The target is a tetratricopeptide repeat protein from Streptomyces, possibly one domain of it, and the binder is a 65-residue minibinder.

Target sequence: MLSAPHMDGDRDHPDRACALVRYSHLLHDQGNTEAALTEVKNAIRIYTEKYGSQHPYVAEARYRRALIRKGSASGGRPPRWREDLVTAREIYLRVHPQDHPLIRRIEEELGDDPGPAPGGSPDERHP

Starting design: MTEEEKWEMQKRLYKYLAELLKKQIKEEKDPKIKRKAKKNLKKLEEGGPDYIEEDVQIPDELENN

Computed backbone of the complex, before any changes:
Amino acid sequence: MLSAPHMDGDRDHPDRACALVRYSHLLHDQGNTEAALTEVKNAIRIYTEKYGSQHPYVAEARYRRALIRKGSASGGRPPRWREDLVTAREIYLRVHPQDHPLIRRIEEELGDDPGPAPGGSPDERHP
Amino acid sequence: MTEEEKWEMQKRLYKYLAELLKKQIKEEKDPKIKRKAKKNLKKLEEGGPDYIEEDVQIPDELENN
């Protein structure tokens, strides 16, 4: 017997998590934001269980969730999308240099408050 | 990752994404969202596995120490 349409034992496969991240982006573009957040949450769970919370695939999924949250957020408390971007940046810095394009993209999204500098010059952020 | 492995992964992602969109179209009750999902599926089918862009992730060969 074939299983249900996509339940043939690949439910938690990492390629499925990658597809869920892309699907969540499409759902968000359709205006279906709650469904988008559900699917990206599932992708983060699968990646975290398979690879651990510090893996670059988790960082990518958190980056994508941040974009969905930022586009729909207007809260008065610290925005959850900033937490996702900070976490993704920290993971990427472990495997990439500081001037890497992904890290620059994250810093552009953080824009107005990327976090306190550790006592360095403000010019450290310019190339 | 070899070019062959990357292509196989793209084909698998394409298949999963197409199945997700087809299920969404079948179950969706809001006609505006259904129409957008049909457009998404049409673009995916017209582009094939190449529709899945890879700029979302830089090659991750640094997984080793």

Every structure and every effect on binding described here comes from computation, not experiment.

The binder has three helices, and the first makes most of the contacts. Its Arg12 forms salt bridges with target Asp10 and Asp15, while Tyr16 hydrogen-bonds to Asp10 and lies along Asp15, Arg16 and Ala19. Binder Leu13, Leu17, Leu20 and Leu21 form a hydrophobic stripe across target Cys18, Ala19, Leu20, Tyr23 and Leu26.

Further along, binder Gln24 and Asn40 hydrogen-bond to target Gln30, with Ile33 and Lys36 of the second helix alongside. In the third helix, Ile52 rests against target Arg22. Each round mutates the best design so far, called the reference.

## Round 1: position 56

Mutating binder Val56 to Ala leaves predicted affinity about the same. This third-helix residue only grazes target Arg22 in either form, so trimming it probably removes little useful surface, although the pose shifts. The starting design remains the reference.

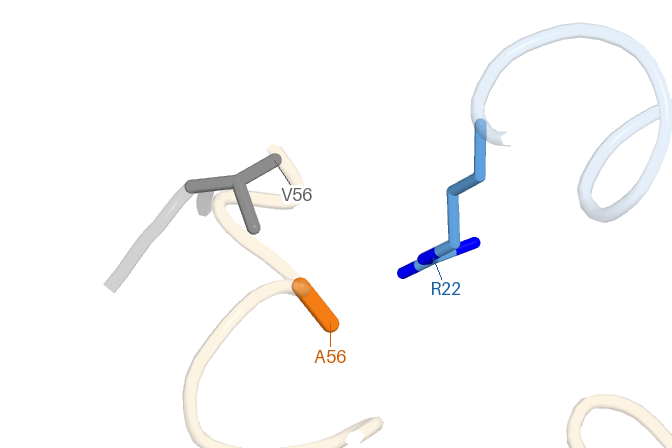
Val56 to Ala near target Arg22, with the old binder laid onto the new pose, the old side chain gray, the new one orange and target residues blue. In every panel, a dashed line is a polar contact in that particular model; some don't hold up in repeat predictions, and the text doesn't count them.

## Round 2: position 62

Binder Leu62 to Arg is predicted to bind about as well as the reference. Neither side chain keeps a steady contact with the target from this part of the third helix, which may be why the charge is tolerated. Binder Ile52 loses its packing against target Arg22 without evident cost. Leu62 stays.

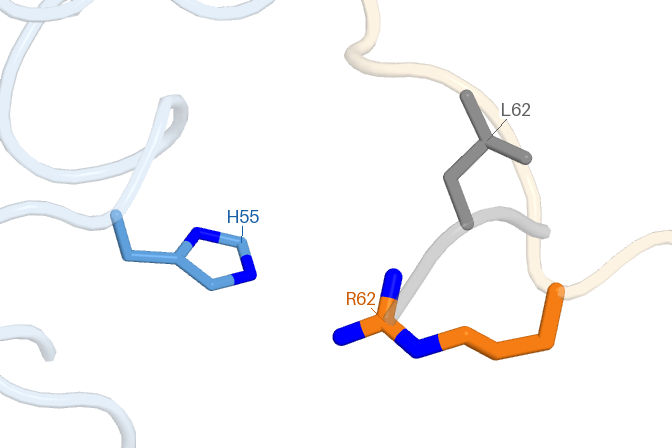
Leu62 to Arg with target His55, the old binder laid onto the new pose.

## Round 3: position 52

With binder Ile52 changed to Met, the design is predicted to bind better. The local contact does not explain this, since Met only brushes target Arg22 where Ile sat against it.

The gains are elsewhere: binder Tyr51 hydrogen-bonds to Arg22, Pro59 meets target Tyr57, and Leu62 meets target Pro56. Replacing a β-branched side chain with a flexible one may let the third helix settle more fully onto the target. This design becomes the reference.

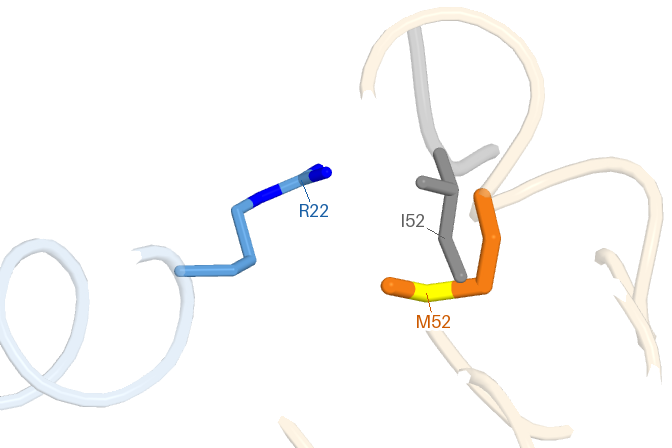
Ile52 to Met beside target Arg22.

## Round 4: position 13

Binder Leu13 to Phe lowers predicted affinity. In the first helix, Leu fits against target Asp15, Cys18 and Ala19. Phe keeps Cys18 and Ala19 but trades Asp15 for Arg22.

Binder Leu20 picks up target Ala19 as Tyr16 loses it, and binder Ile58 and Leu62 come away from target Glu60 and Tyr92, respectively. The rigid ring seems too bulky here, disturbing both the first and third helices. Leu13 is retained.

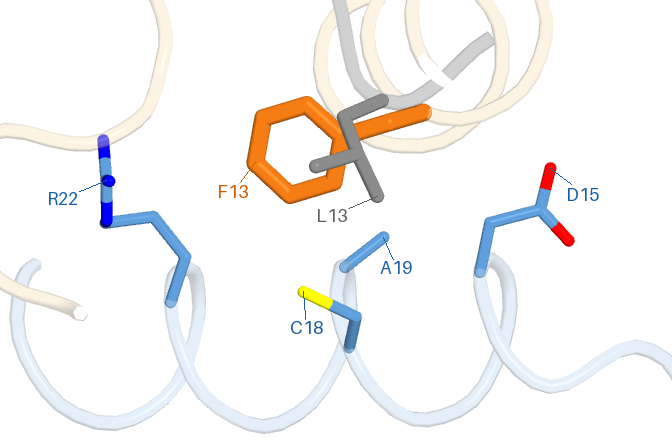
Leu13 to Phe among target Asp15, Cys18, Ala19 and Arg22.

## Round 5: positions 52 and 63

Returning binder Met52 to Ile while changing Glu63 to Gly is expected to hurt binding. Ile again rests against target Arg22 and adds a backbone hydrogen bond to it, but Gly loses the hydrogen bond Glu63 made to target Tyr57. Binder Tyr51 also loses its bond to Arg22, and Met9 and Ile58 part from target Asp15 and Glu60.

Undoing round 3 could account for the decline, though glycine may also loosen the helix end. Neither mutation is carried forward.

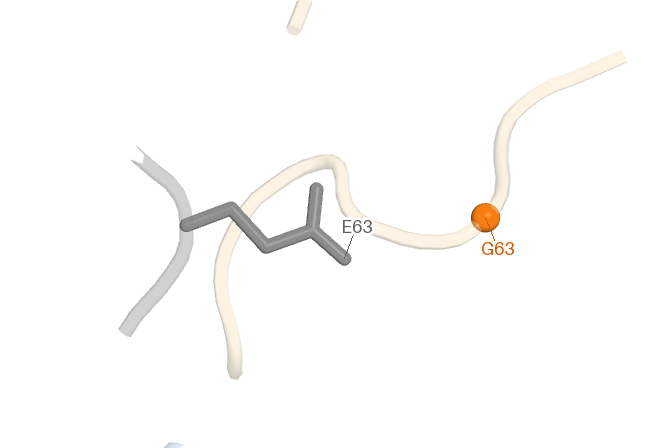
Glu63 to Gly, with the old binder laid onto the new pose and no target residue close enough to draw.

## Round 6: position 64

Predicted affinity holds steady when binder Asn64 becomes Glu. Near the C-terminus, Asn skims target His96, and the longer Glu skims Val95 and His100 too. Such glancing contacts probably add little, and binder Pro59 loses its contact with target Tyr57. The reference is unchanged.

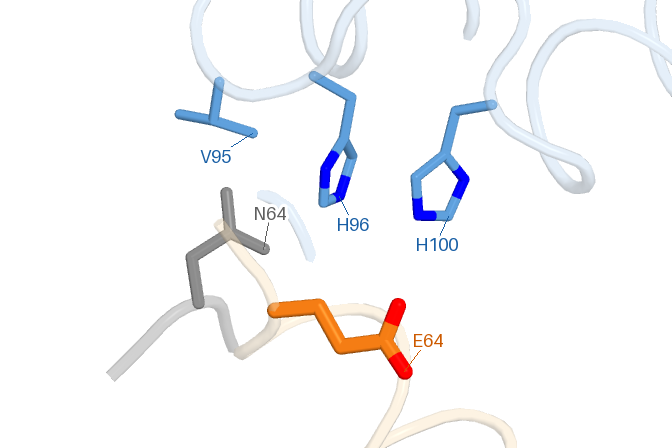
Asn64 to Glu near target Val95, His96 and His100.

## Round 7: position 39

Binder Lys39 to Glu has essentially no effect on predicted binding. Neither residue makes a lasting target contact from the second helix, so the charge reversal apparently goes unfelt at the interface. Lys39 stays.

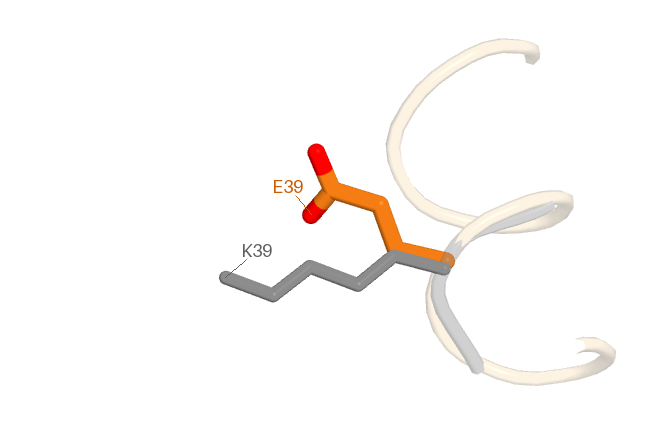
Lys39 to Glu, with no target residue near enough to be shown.

## Round 8: position 58

Changing binder Ile58 to Lys gives about the same predicted affinity. Ile lies against target Glu60, which might seem a natural partner for a positive charge, but Lys makes only slight contact and no salt bridge. The hydrogen bond from binder Glu63 to target Tyr57 also disappears, suggesting it is dispensable. The mutation is not kept.

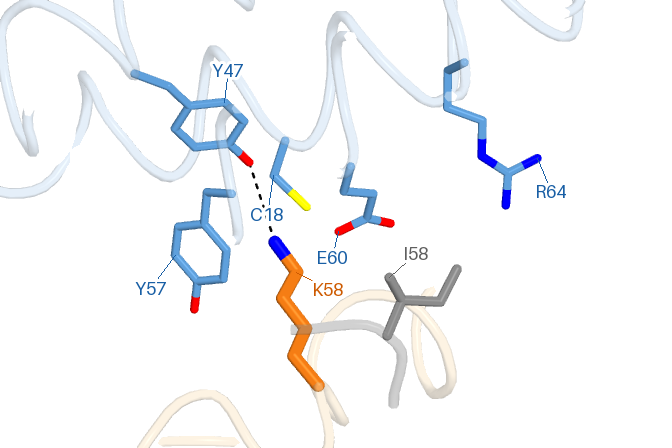
Ile58 to Lys, with target Glu60, Tyr57 and Arg64 among the surrounding residues.

## Round 9: positions 58 and 59

With binder Ile58 to Met and Pro59 to Gln together, the design is predicted to bind more tightly. Met keeps the contact with target Glu60 and reaches Leu102, a suitable hydrophobic partner. Gln keeps proline's contact with target Tyr57, adds Cys18 and hydrogen-bonds to Tyr47. Binder Glu63 loses its bond to Tyr57.

Longer side chains plausibly fill this region better, and removing proline restores a backbone NH to the helix. Neither mutation is tried alone, so the credit belongs to the pair. Both enter the reference.

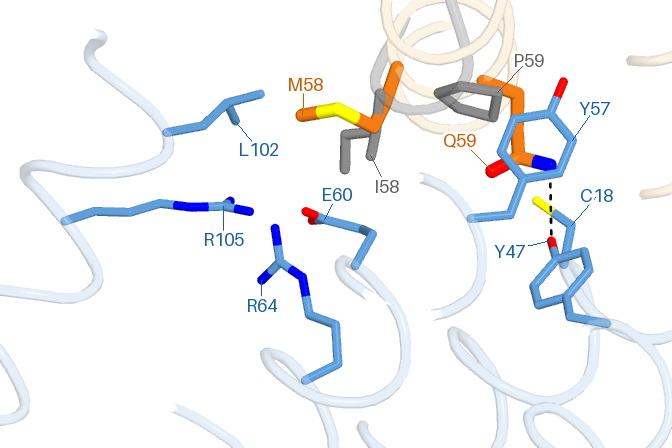
Pro59 to Gln and Ile58 to Met, with target Cys18, Tyr47, Tyr57, Glu60 and Leu102.

## Round 10: positions 52 and 59

Binder Met52 to Phe, combined with Gln59 to Met, leaves predicted affinity level. Phe makes fuller contact with target Arg22, while binder Asp55 loses its packing there. Met59 retains target Cys18 and Tyr57, replaces the hydrogen bond to Tyr47 with packing, and forms a backbone hydrogen bond to Tyr57. Binder Glu63 regains its bond to Tyr57.

These exchanges may simply balance. The round 9 design remains the reference.

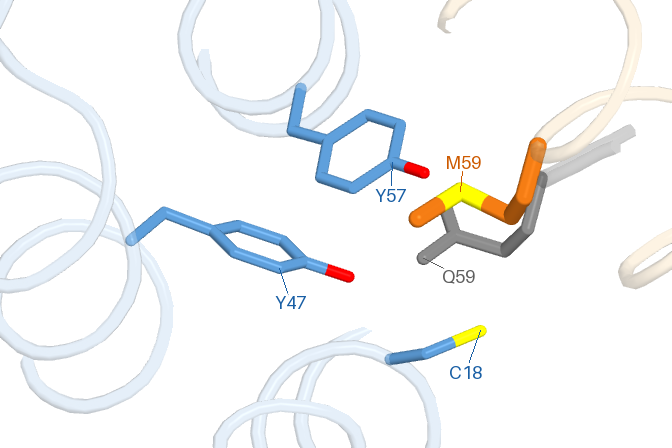
Gln59 to Met against target Cys18, Tyr47 and Tyr57.

## Round 11: position 12

Binder Arg12 to Tyr is predicted to bind neither better nor worse. The salt bridge to target Asp15 goes, but Tyr still lies against Asp15 and adds packing and a hydrogen bond with target Arg16. Binder Tyr16 and Gln24 lose packing with target Asp15 and Tyr23, respectively. The new contacts may compensate, so a positive charge does not appear essential. Arg12 stays.

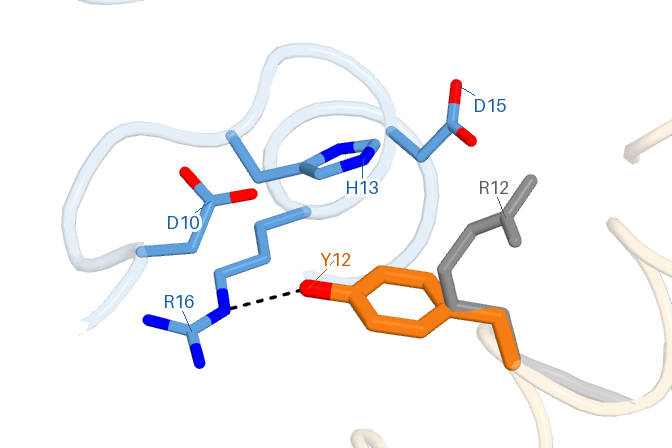
Arg12 to Tyr near target Asp10, His13, Asp15 and Arg16.

## Round 12: positions 16 and 20

When binder Tyr16 becomes Arg and Leu20 becomes Val, predicted affinity falls sharply. The variant cannot be placed reliably on the target, so its contacts are unknown.

In the reference, Tyr16 hydrogen-bonds to target Asp10 and covers Asp15, Arg16 and Ala19, while binder Leu20 meets target Leu20 and Tyr23. The new Arg could be repelled by target Arg16, and Val, shorter and less suited to a helix, could leave a gap in the hydrophobic stripe. Either or both may be responsible, and both are dropped.

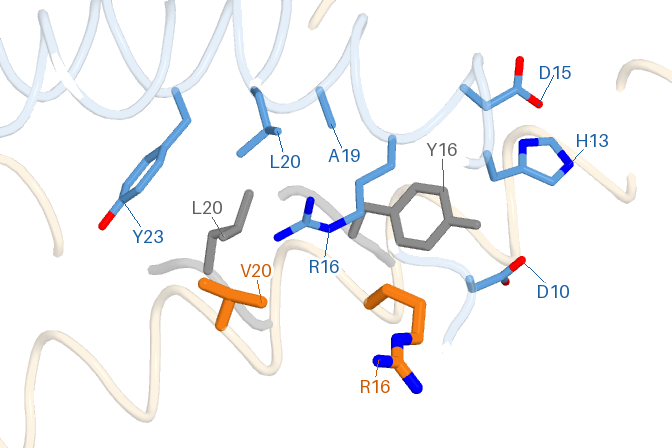
Tyr16 to Arg and Leu20 to Val, laid onto the earlier design's pose, with target Asp10, Arg16, Ala19, Leu20 and Tyr23.

## Round 13: position 16

Binder Tyr16 to Gln makes little difference to predicted affinity. Gln keeps only the contact with target Arg16, giving up the Asp10 hydrogen bond and the packing with Asp15 and Ala19. Binder Met9 also leaves Asp15.

The contacts do not explain why this costs so little. Still, it suggests that losing the ring is not enough to explain round 12, leaving the introduced Arg, Val20 or their combination as suspects. Tyr16 is retained.

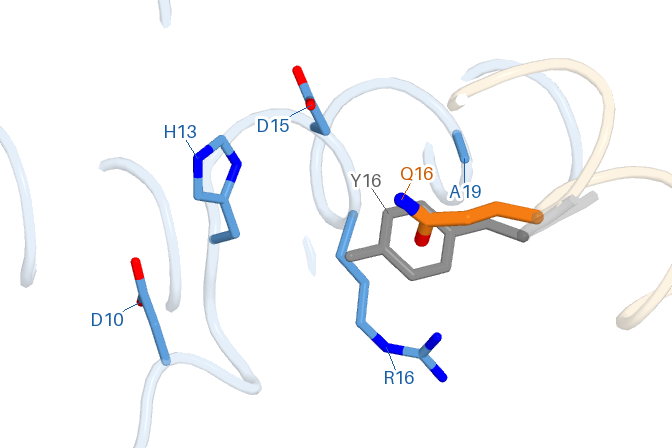
Tyr16 to Gln beside target Asp10, Asp15, Arg16 and Ala19.

## Round 14: position 33

Predicted binding is about the same with binder Ile33 mutated to His. From the second helix, His keeps target Gln30 and Asn32 and adds Gly31. New hydrogen bonds link binder Gln24 to target Tyr23 and binder Glu28 to target Asn32. At this polar edge, such bonds may do little more than replace bonds to water. The reference stands.

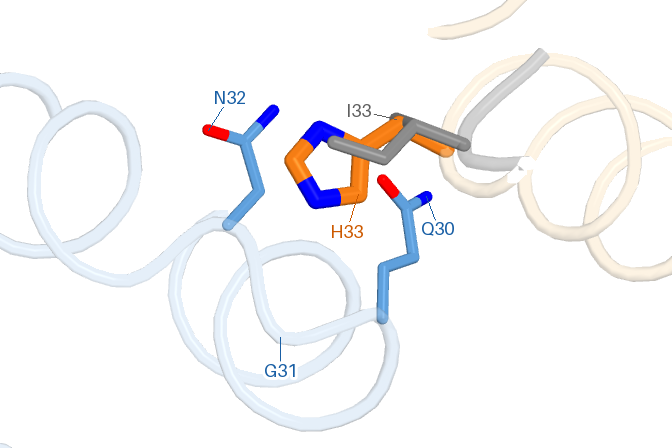
Ile33 to His against target Gln30, Gly31 and Asn32.

## Round 15: position 24

Shortening binder Gln24 to Asn neither raises nor lowers predicted affinity appreciably. The amide still contacts target Tyr23 and hydrogen-bonds to Gln30, which probably explains the tolerance. Binder Ile33 and Asn40 lose packing with target Gln30 and Leu26, respectively. Gln24 stays.

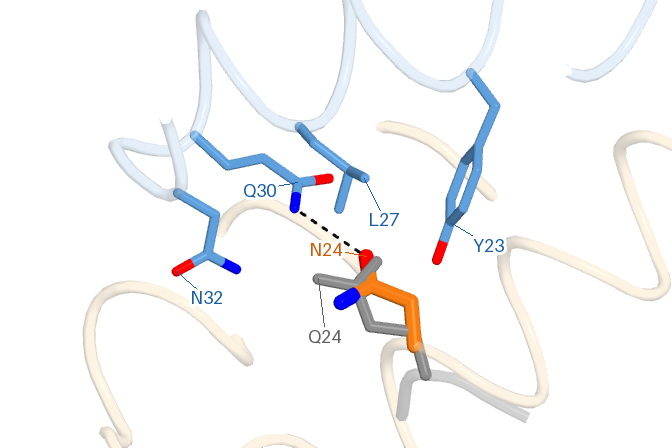
Gln24 to Asn near target Tyr23, Leu27, Gln30 and Asn32.

## Round 16: position 59

Binder Gln59 to Ile is expected to be neutral for binding. Ile keeps target Cys18 and Tyr57 but cannot supply the side-chain hydrogen bond to Tyr47, while binder Glu63 regains its bond to Tyr57. Gln, Met and Ile all contact Cys18 and Tyr57, so filling that space may matter more than bonding to Tyr47. Gln59 is kept.

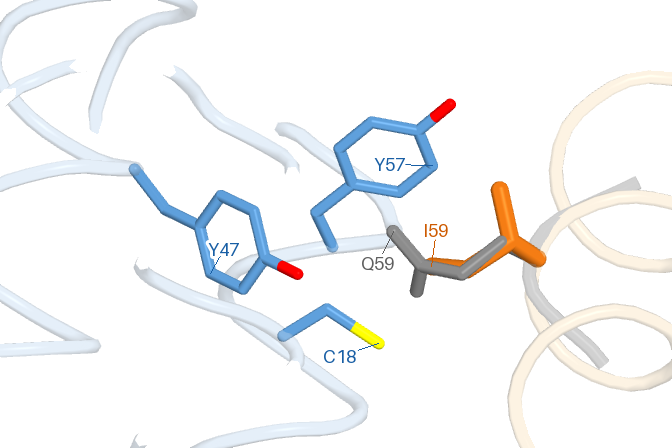
Gln59 to Ile among target Cys18, Tyr47 and Tyr57.

## The final design

The best design is that of round 9, carrying Ile52 to Met, Ile58 to Met and Pro59 to Gln. It is predicted to bind far better than the start, and its modelled interface is confident.

Final sequence: MTEEEKWEMQKRLYKYLAELLKKQIKEEKDPKIKRKAKKNLKKLEEGGPDYMEEDVQMQDELENN

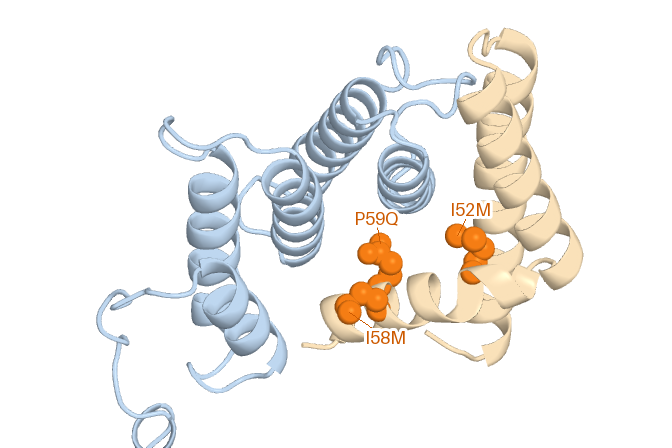
The whole final complex, with the target pale blue, the binder pale orange and the side chains that differ from the start as orange spheres.

## What this target wants

The predictions favor a leucine stripe at binder positions 13, 17, 20 and 21, covering the target from Cys18 to Leu26, although 17 and 21 are never varied. Polar residues flank it: Arg or Tyr at 12, Tyr or Gln at 16, and amides at 24 and 40 facing target Gln30.

They also favor an engaged third helix. Met52 accompanies contacts from binder Tyr51 and Asp55 to target Arg22, Met58 reaches target Leu102, and Gln or Ile at 59 meets target Cys18 and Tyr57. Binder Leu62 then lies against target Pro56, Tyr57, Glu60 and Tyr92.

The changes to avoid are Phe at 13, Ile52 with Gly63, and above all Arg16 with Val20. Adding or reversing charge without a firm partner, or gaining glancing contacts at the edge, brings no predicted benefit.